Swapping side chains on a nanobody against a glutaredoxin domain protein

The target is a glutaredoxin domain-containing protein from Chloroflexota: MKVREKLVLYTHPNCDYSPMKKNELDNDGIDYDEIDLSLLPQYWVEIEKICKGGRITPILINLDGSPEIGYQGIGSDFS

The starting nanobody, numbered sequentially along its chain: QVQLQESGGGLVQAGGSLRLSCAASGRTDSLLTMGWFRQAPGKEREFVAAVDLYLRSSYNADSVKGRFTISRDNAKNTVSLQMNSLKPEDTAVYYCAASTSIFYSEESFEYWGQGTQVTVSS

The predicted pose of the binder on its target:
Amino acid sequence: MKVREKLVLYTHPNCDYSPMKKNELDNDGIDYDEIDLSLLPQYWVEIEKICKGGRITPILINLDGSPEIGYQGIGSDFS
Amino acid sequence: QVQLQESGGGLVQAGGSLRLSCAASGRTDSLLTMGWFRQAPGKEREFVAAVDLYLRSSYNADSVKGRFTISRDNAKNTVSLQMNSLKPEDTAVYYCAASTSIFYSEESFEYWGQGTQVTVSS
């Protein structure tokens, strides 16, 4: 069952891996909603659920709700 | 902890319009998503529309795409469903729902209103 219409990418401007993940998705022609956590800090609560209390970016949420943490397994920690 | 109150239901002729509203009260700071579901007699409850409360993204079920518009009102934690070009098959109890997640599936919604009846006559 689909739980989102589009992929969701959580980013932060102080995260160097966030633009790298964006470029990967853009180059693959993948449509997604970006949530910039510096502009929409309300969404940190979702990240904390995924990261068991941690605050890591980027995070990609697939259409089935499964998370992909980091860019090639590497992210920035804002905890 | 969160209470949802629907309003705006009623009887309308086919081709007409209605606007539903839903106000969330209580501990609403953690809510991220609000939406509408509906249930016609003898049928399973089905998704109608949802909106992210802070992100501007929204989603409509295919059956109402182009006819229904969900929006976040100026008031925090209030959403509306504008229903145009109504058909008899839109007749149902419409439920407001709210979630602390970004997901639009029925099981992701933790809070539910009591429902408001919409009846579309031919």

All structures and outcomes here are computed, not measured, with each swap's effect inferred from a model of the complex.

Problem: What happens with methionine in place of the binder's Leu32 (CDR1) and tryptophan in place of Glu107 (CDR3)?

Solution: The pair is predicted to destabilize the complex greatly. Leu32 rests against the target's helical Gln42, Tyr43 and Val45, while Glu107 has no lasting partner. The variant cannot be placed reliably, and either swap could be responsible.

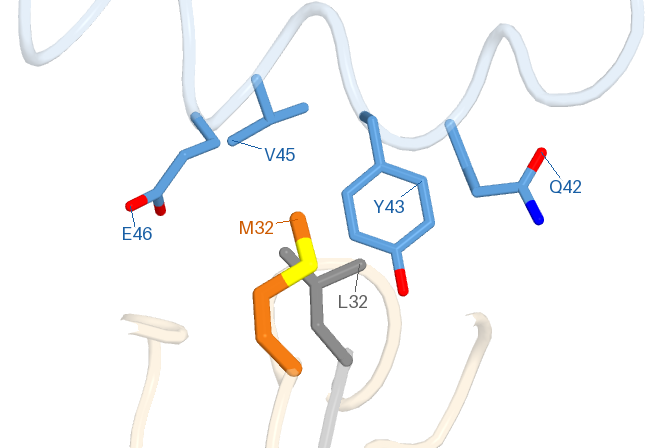
Methionine in place of Leu32 near the target's Gln42, Tyr43 and Val45, with the old side chain gray, the new one orange and target residues blue. Throughout, dashed lines are the polar contacts of just the one model drawn; a bond that most other predictions lack is treated as absent in the text.

Problem: How about phenylalanine in place of the binder's Tyr59, in CDR2?

Solution: Predicted stability holds steady. Both rings lie against the target's Glu5, so the hydroxyl seems dispensable here. The starting design stays.

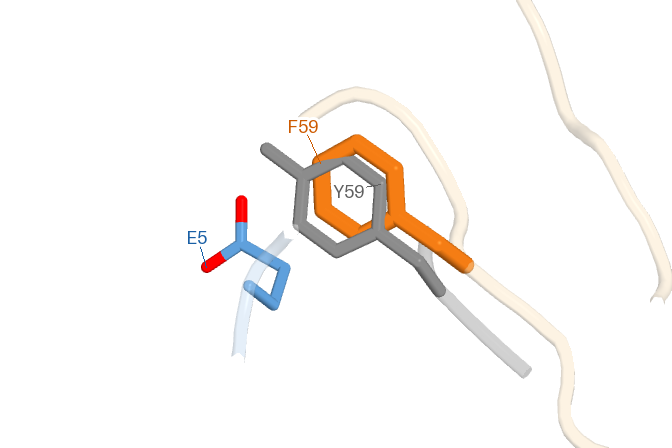
Phenylalanine in place of Tyr59, beside the target's Glu5.

Problem: What does the binder get from phenylalanine in place of Tyr54 (CDR2) and tyrosine in place of Phe103 (CDR3)?

Solution: This step makes little predicted difference and is dropped. Either ring at 54 meets the target's Gln42 and Tyr43. Tyr103 keeps the target's Val3, Ile61 and Gly65 but leaves Arg4, and the binder's Leu32 trades the target's Val45 for Glu46.

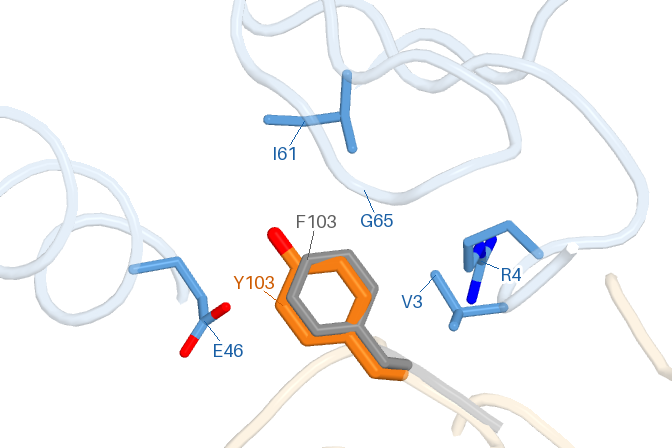
Tyrosine in place of Phe103, with the target's Val3, Arg4, Ile61 and Gly65.

Problem: What follows from tyrosine in place of the binder's Ser57 (CDR2) and arginine in place of Ile102 (CDR3)?

Solution: Together they are predicted to destabilize the complex, and no dependable binding arrangement emerges. Ser57 only grazes the target's Asp33, but Ile102 nestles among the target's Arg4, Val8, Tyr43 and Ile61. A positive charge may suit that largely hydrophobic site poorly, though neither swap is isolated.

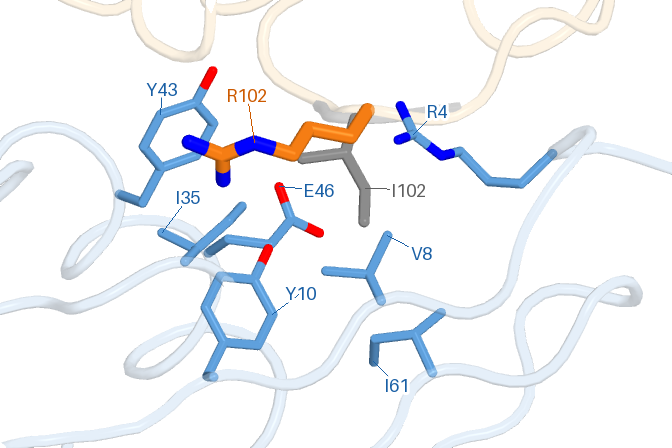
Arginine in place of Ile102, laid onto the earlier design's pose among the target's Arg4, Val8, Tyr43 and Ile61.

Problem: How does CDR3 take valine in place of Thr100 and aspartate in place of Ser101?

Solution: The complex is predicted to be about as stable, and neither swap is kept. Valine preserves the backbone hydrogen bond to the target's Lys49 but cannot make threonine's side-chain one. Ser101 brushes the target's Glu46 and Lys49, whereas aspartate puts like charge near Glu46. Neither apparent drawback shows in the outcome.

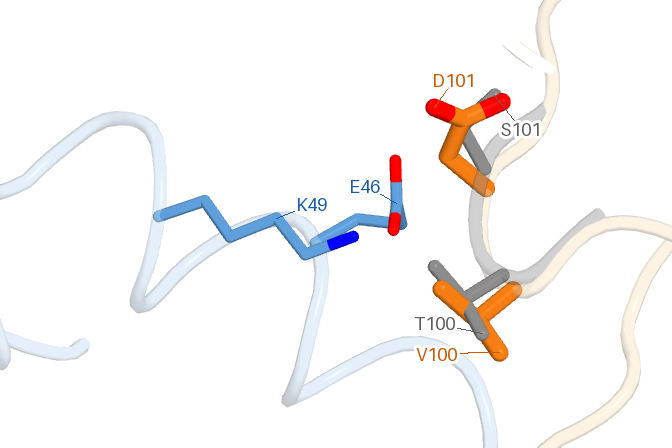
Valine in place of Thr100 and aspartate in place of Ser101, near the target's Glu46 and Lys49.

Problem: What about glutamine in place of the binder's Leu32?

Solution: Glutamine is predicted to destabilize the complex, leaving the binder's placement uncertain. A polar amide probably substitutes poorly for leucine against the target's Tyr43 and Val45. Since the methionine variant also lost ground, shape may matter too.

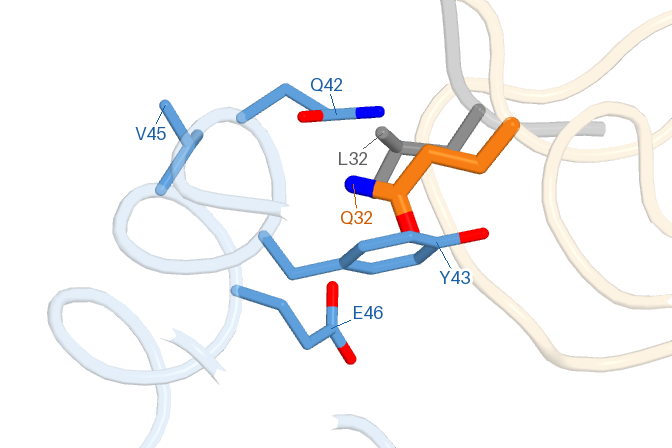
Glutamine in place of Leu32, by the target's Gln42, Tyr43 and Val45.

Problem: What comes of tyrosine in place of Ile102 and isoleucine in place of Glu107, both in CDR3?

Solution: These swaps are predicted to destabilize the complex, and the model finds no convincing fit. A ring may be too bulky for isoleucine's site by the target's Val8 and Tyr43, although the swap at 107 could contribute. The starting design remains the best design so far.

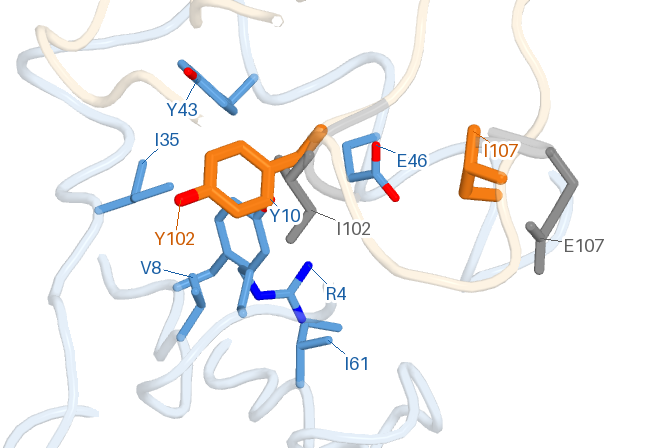
Tyrosine in place of Ile102 and isoleucine in place of Glu107, with the target's Val8, Tyr43 and Ile61.

Problem: How does the binder fare with aspartate in place of Ser30 (CDR1) and isoleucine in place of Phe103?

Solution: The pair is predicted to stabilize the complex and becomes the best design so far. Asp30 reaches the target's Val45, where serine had no regular partner. Ile103 retains only the target's Gly65, and the binder's Tyr104 loses a backbone hydrogen bond with the target's Val3. However, the binder's Ser101 and the backbone of Ile102 now hydrogen bond to the target's Glu46, and Ile102 reaches the target's Tyr10. The smaller residue at 103 may let the loop settle differently, but this step cannot divide the credit.

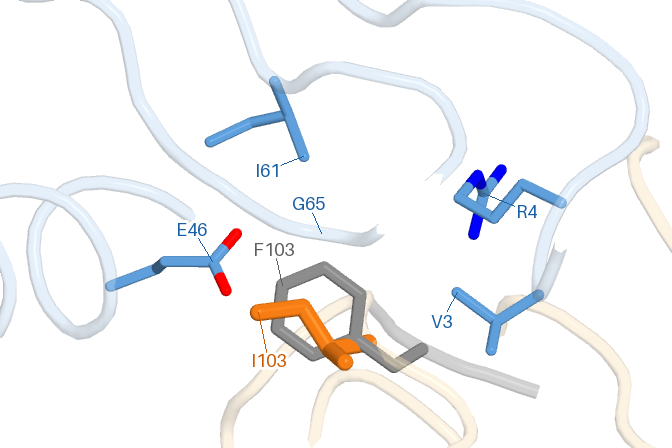
Isoleucine in place of Phe103, with the target's Val3, Glu46, Ile61 and Gly65.

Problem: What about serine in place of the binder's Thr33 (CDR1) and isoleucine in place of Leu55 (CDR2)?

Solution: This step is predicted to stabilize the complex greatly, and both swaps carry forward. Neither residue at 33 engages the target consistently, and both at 55 touch the target's Ile35 and Tyr43. The gains appear nearby: the binder's Ser57 hydrogen bonds to the target's Arg4, and its Tyr59 spreads onto the target's Lys2 and Arg4. Either swap might be helping to seat CDR2.

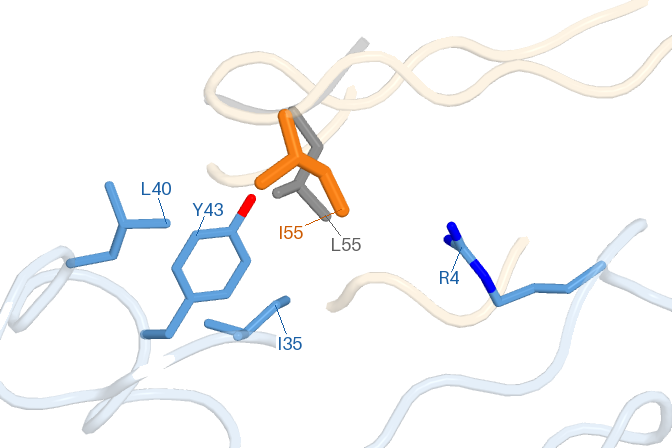
Isoleucine in place of Leu55, near the target's Arg4, Ile35 and Tyr43.

Problem: What is the effect of glutamate in place of the binder's Ser57?

Solution: Predicted stability hardly moves, and serine stays. Glutamate forfeits the hydrogen bond to the target's Arg4 and sits near the target's like-charged Asp33, so that bond seems inessential.

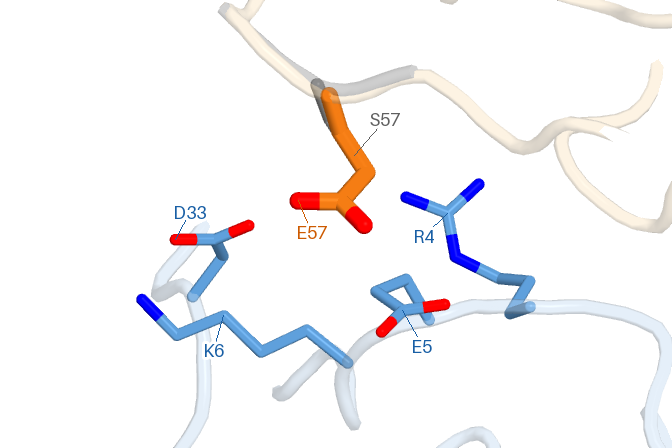
Glutamate in place of Ser57, near the target's Arg4 and Asp33.

Problem: What happens with tryptophan in place of the binder's Tyr54 and arginine in place of Tyr104, in CDR3?

Solution: The combination is predicted to destabilize the complex. Trp54 keeps the target's Gln42 and Tyr43. Tyr104 lies against the target's Val3 and Arg4, hydrogen bonding to the latter; arginine instead forms backbone hydrogen bonds with both, touches the target's Ile61 and makes a salt bridge with its Glu46. These attractive contacts leave the loss unexplained.

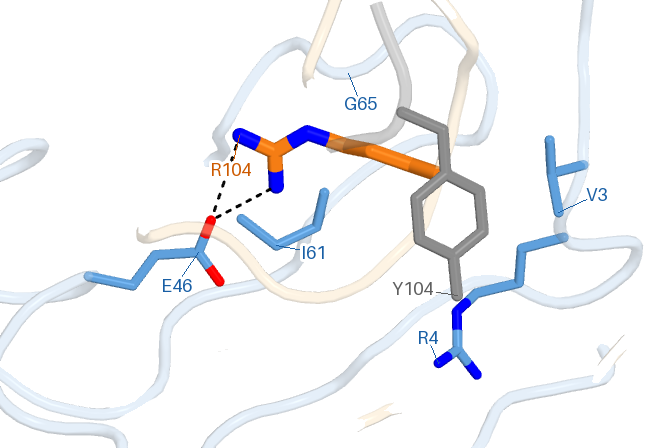
Arginine in place of Tyr104, with the target's Val3, Arg4, Glu46 and Ile61.

Problem: How does CDR2 respond to histidine in place of Tyr54 and leucine in place of Ile55?

Solution: The swaps are predicted to destabilize the complex sharply. Histidine adds a hydrogen bond to the target's Gln42, and leucine keeps the target's Ile35 and Tyr43. Yet the binder's Ser57 lets go of the target's Arg4, and its Ile102 leaves the target's Ile61. The Ser57 bond arrived with Ile55, hinting that isoleucine positions the loop, but histidine may share the blame.

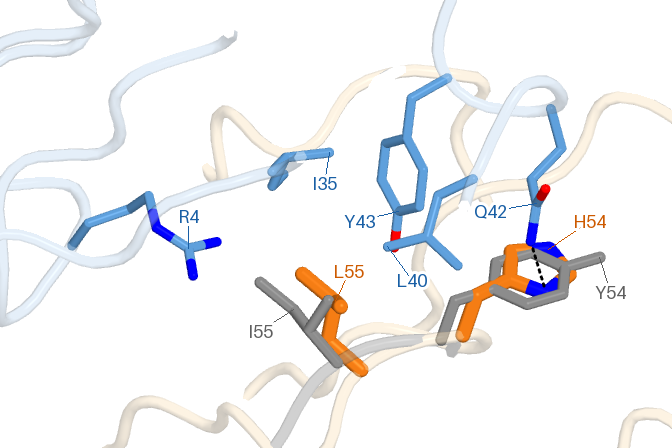
Histidine in place of Tyr54 and leucine in place of Ile55, by the target's Ile35, Gln42 and Tyr43.

Problem: What about tyrosine in place of the binder's Ser57 and asparagine in place of Tyr59?

Solution: No clear change in stability is predicted, so neither is kept. Tyr57 leans on the target's Arg4 and hydrogen bonds to the backbone of its Glu5. Asn59 retains only Glu5 from the target's Lys2 to Glu5 stretch, and the binder's Tyr104 loses the target's Val3 and Arg4. The new ring may offset these losses.

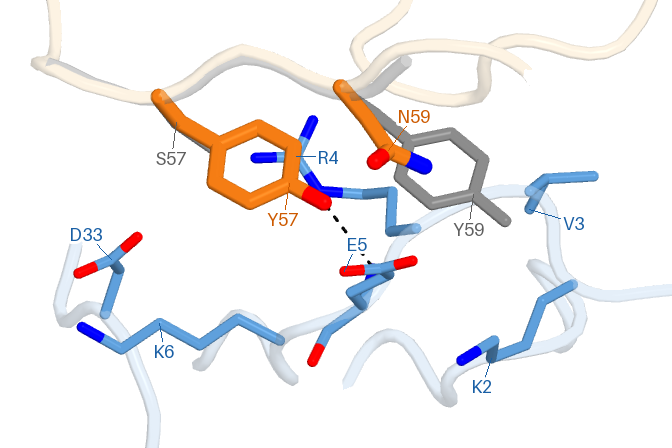
Tyrosine in place of Ser57 and asparagine in place of Tyr59, along the target's Lys2, Arg4 and Glu5.

Problem: What comes of threonine in place of the binder's Ile103?

Solution: This swap alone is predicted to destabilize the complex severely. Threonine keeps the target's Gly65 and adds its Val3, but the binder's Tyr59 loses the target's Lys2 and its Tyr104 loses the target's Val3. Both side chains are branched, so isoleucine's extra size and nonpolar surface probably matter.

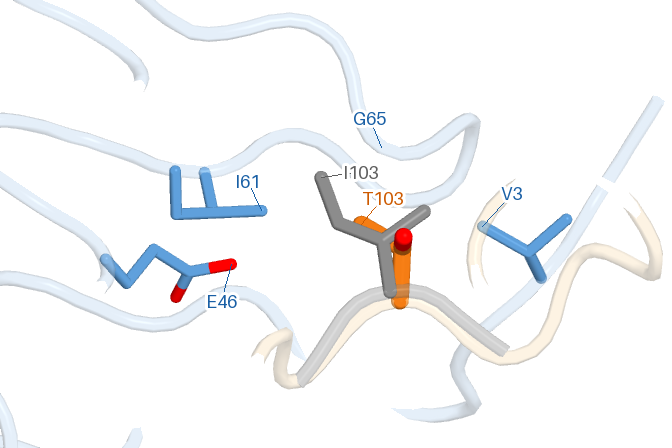
Threonine in place of Ile103, near the target's Val3, Ile61 and Gly65.

Problem: How does the binder fare with lysine in place of Tyr54 and threonine in place of Ile55?

Solution: The pair is predicted to destabilize the complex greatly. Lysine still meets the target's Gln42 and Tyr43, but threonine leaves the target's Ile35 and only skims its Leu40 and Tyr43. The binder's Ser57 and Ile102 also loosen their hold on the target's Arg4. Lost hydrophobic surface is a plausible cause, at either position.

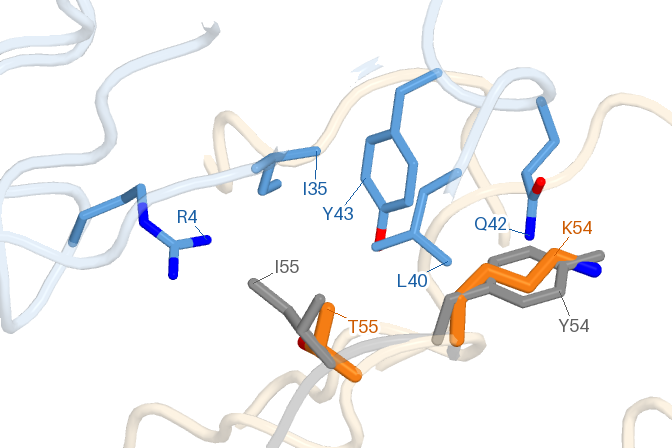
Lysine in place of Tyr54 and threonine in place of Ile55, near the target's Ile35, Gln42 and Tyr43.

Problem: What follows from asparagine in place of the binder's Ser108, in CDR3?

Solution: Asparagine is predicted to stabilize the complex, giving a new best design so far. Neither side chain holds onto the target, though contact with the target's Ile61 passes from the binder's Ile102 to Ile103. An indirect effect on loop shape is possible, but the contacts do not explain the gain.

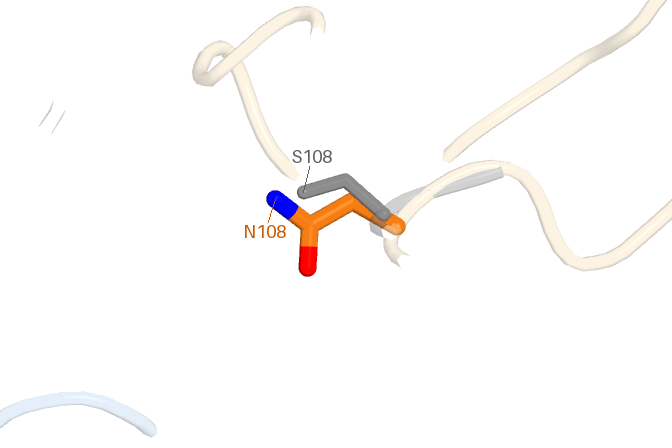
Asparagine in place of Ser108, with no target residue close enough to draw.

Problem: What happens with glycine in place of the binder's Ile102 and tyrosine in place of Ile103?

Solution: Together they are predicted to destabilize the complex heavily. Glycine keeps the backbone hydrogen bonds to the target's Arg4 and Glu46 but has no side chain to fill the space by its Val8, Tyr10 and Tyr43. Tyr103 abandons the target's Ile61 and Gly65 for Val3. Either loss could matter.

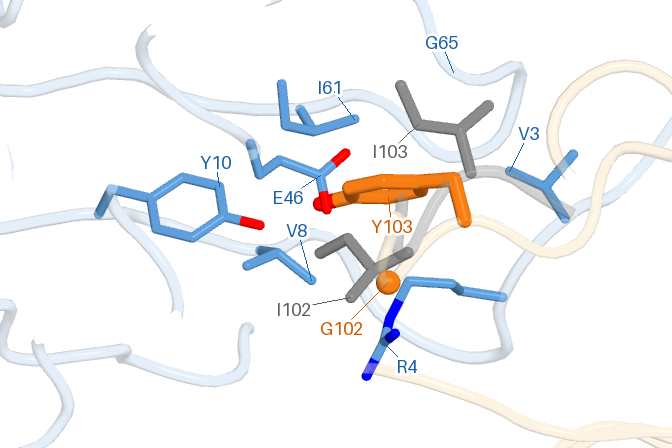
Glycine in place of Ile102 and tyrosine in place of Ile103, with the target's Val8, Tyr10, Ile61 and Gly65.

Problem: What about phenylalanine in place of the binder's Ile103?

Solution: Restoring the original ring is predicted to destabilize the complex greatly. It touches the target's Ile61 and Gly65, as isoleucine does, but CDR2's contacts change. The binder's Ile55 and Ser57 pick up the target's Asp33, while its Tyr59 loses the target's Arg4 and a hydrogen bond to the Lys2 backbone. The bulkier ring may tilt the binder, and in this background isoleucine is clearly favored.

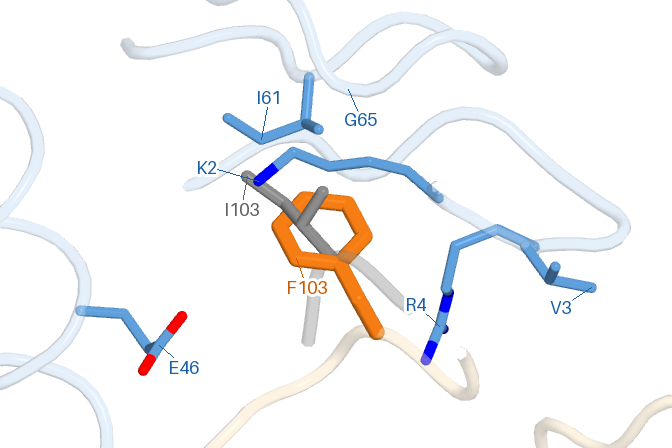
Phenylalanine in place of Ile103, with the target's Lys2, Arg4, Ile61 and Gly65.

The best design overall carries Asp30, Ser33, Ile55, Ile103 and Asn108, and its confidently modelled complex is predicted to be far more stable than the starting one: QVQLQESGGGLVQAGGSLRLSCAASGRTDDLLSMGWFRQAPGKEREFVAAVDLYIRSSYNADSVKGRFTISRDNAKNTVSLQMNSLKPEDTAVYYCAASTSIIYSEENFEYWGQGTQVTVSS

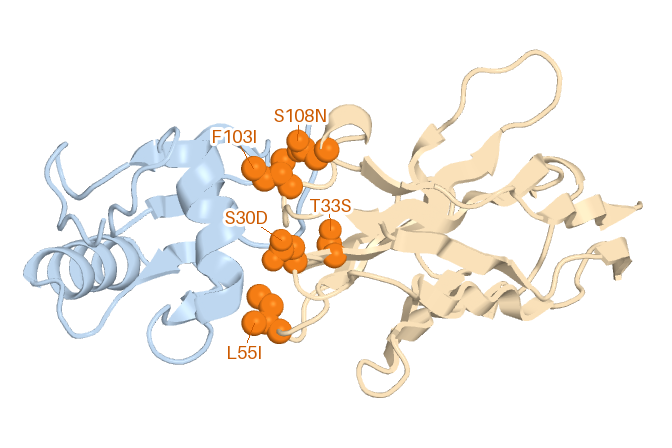
The final complex, with the target pale blue, the binder pale orange and side chains that differ from the start as orange spheres.

The predictions favor a binder with compact hydrophobic side chains at the tip of CDR3: Ile102 against the target's Val8, Tyr10 and Tyr43, and Ile103 against its Ile61 and Gly65. They also favor leucine at 32 and tyrosine or phenylalanine at 54 on the target's helix around Tyr43, with isoleucine at 55 on its Ile35.

Polar contacts surround this core in the model. The target's Arg4 forms a salt bridge with the binder's Asp52 and hydrogen bonds with its Ser57, Tyr104 and Ile102 backbone. The binder's Thr100, Ser101 and framework Lys65 engage the target's Lys49, Glu46 and Glu5, respectively. Binder positions 57, 59, 100 and 101 appear tolerant of change.

The predictions argue against glutamine at 32 and against threonine or phenylalanine at 103. Less certainly, because those swaps came in pairs, they disfavor arginine, tyrosine or glycine at 102, and trading the hydrophobic residues at 54 and 55 for polar ones.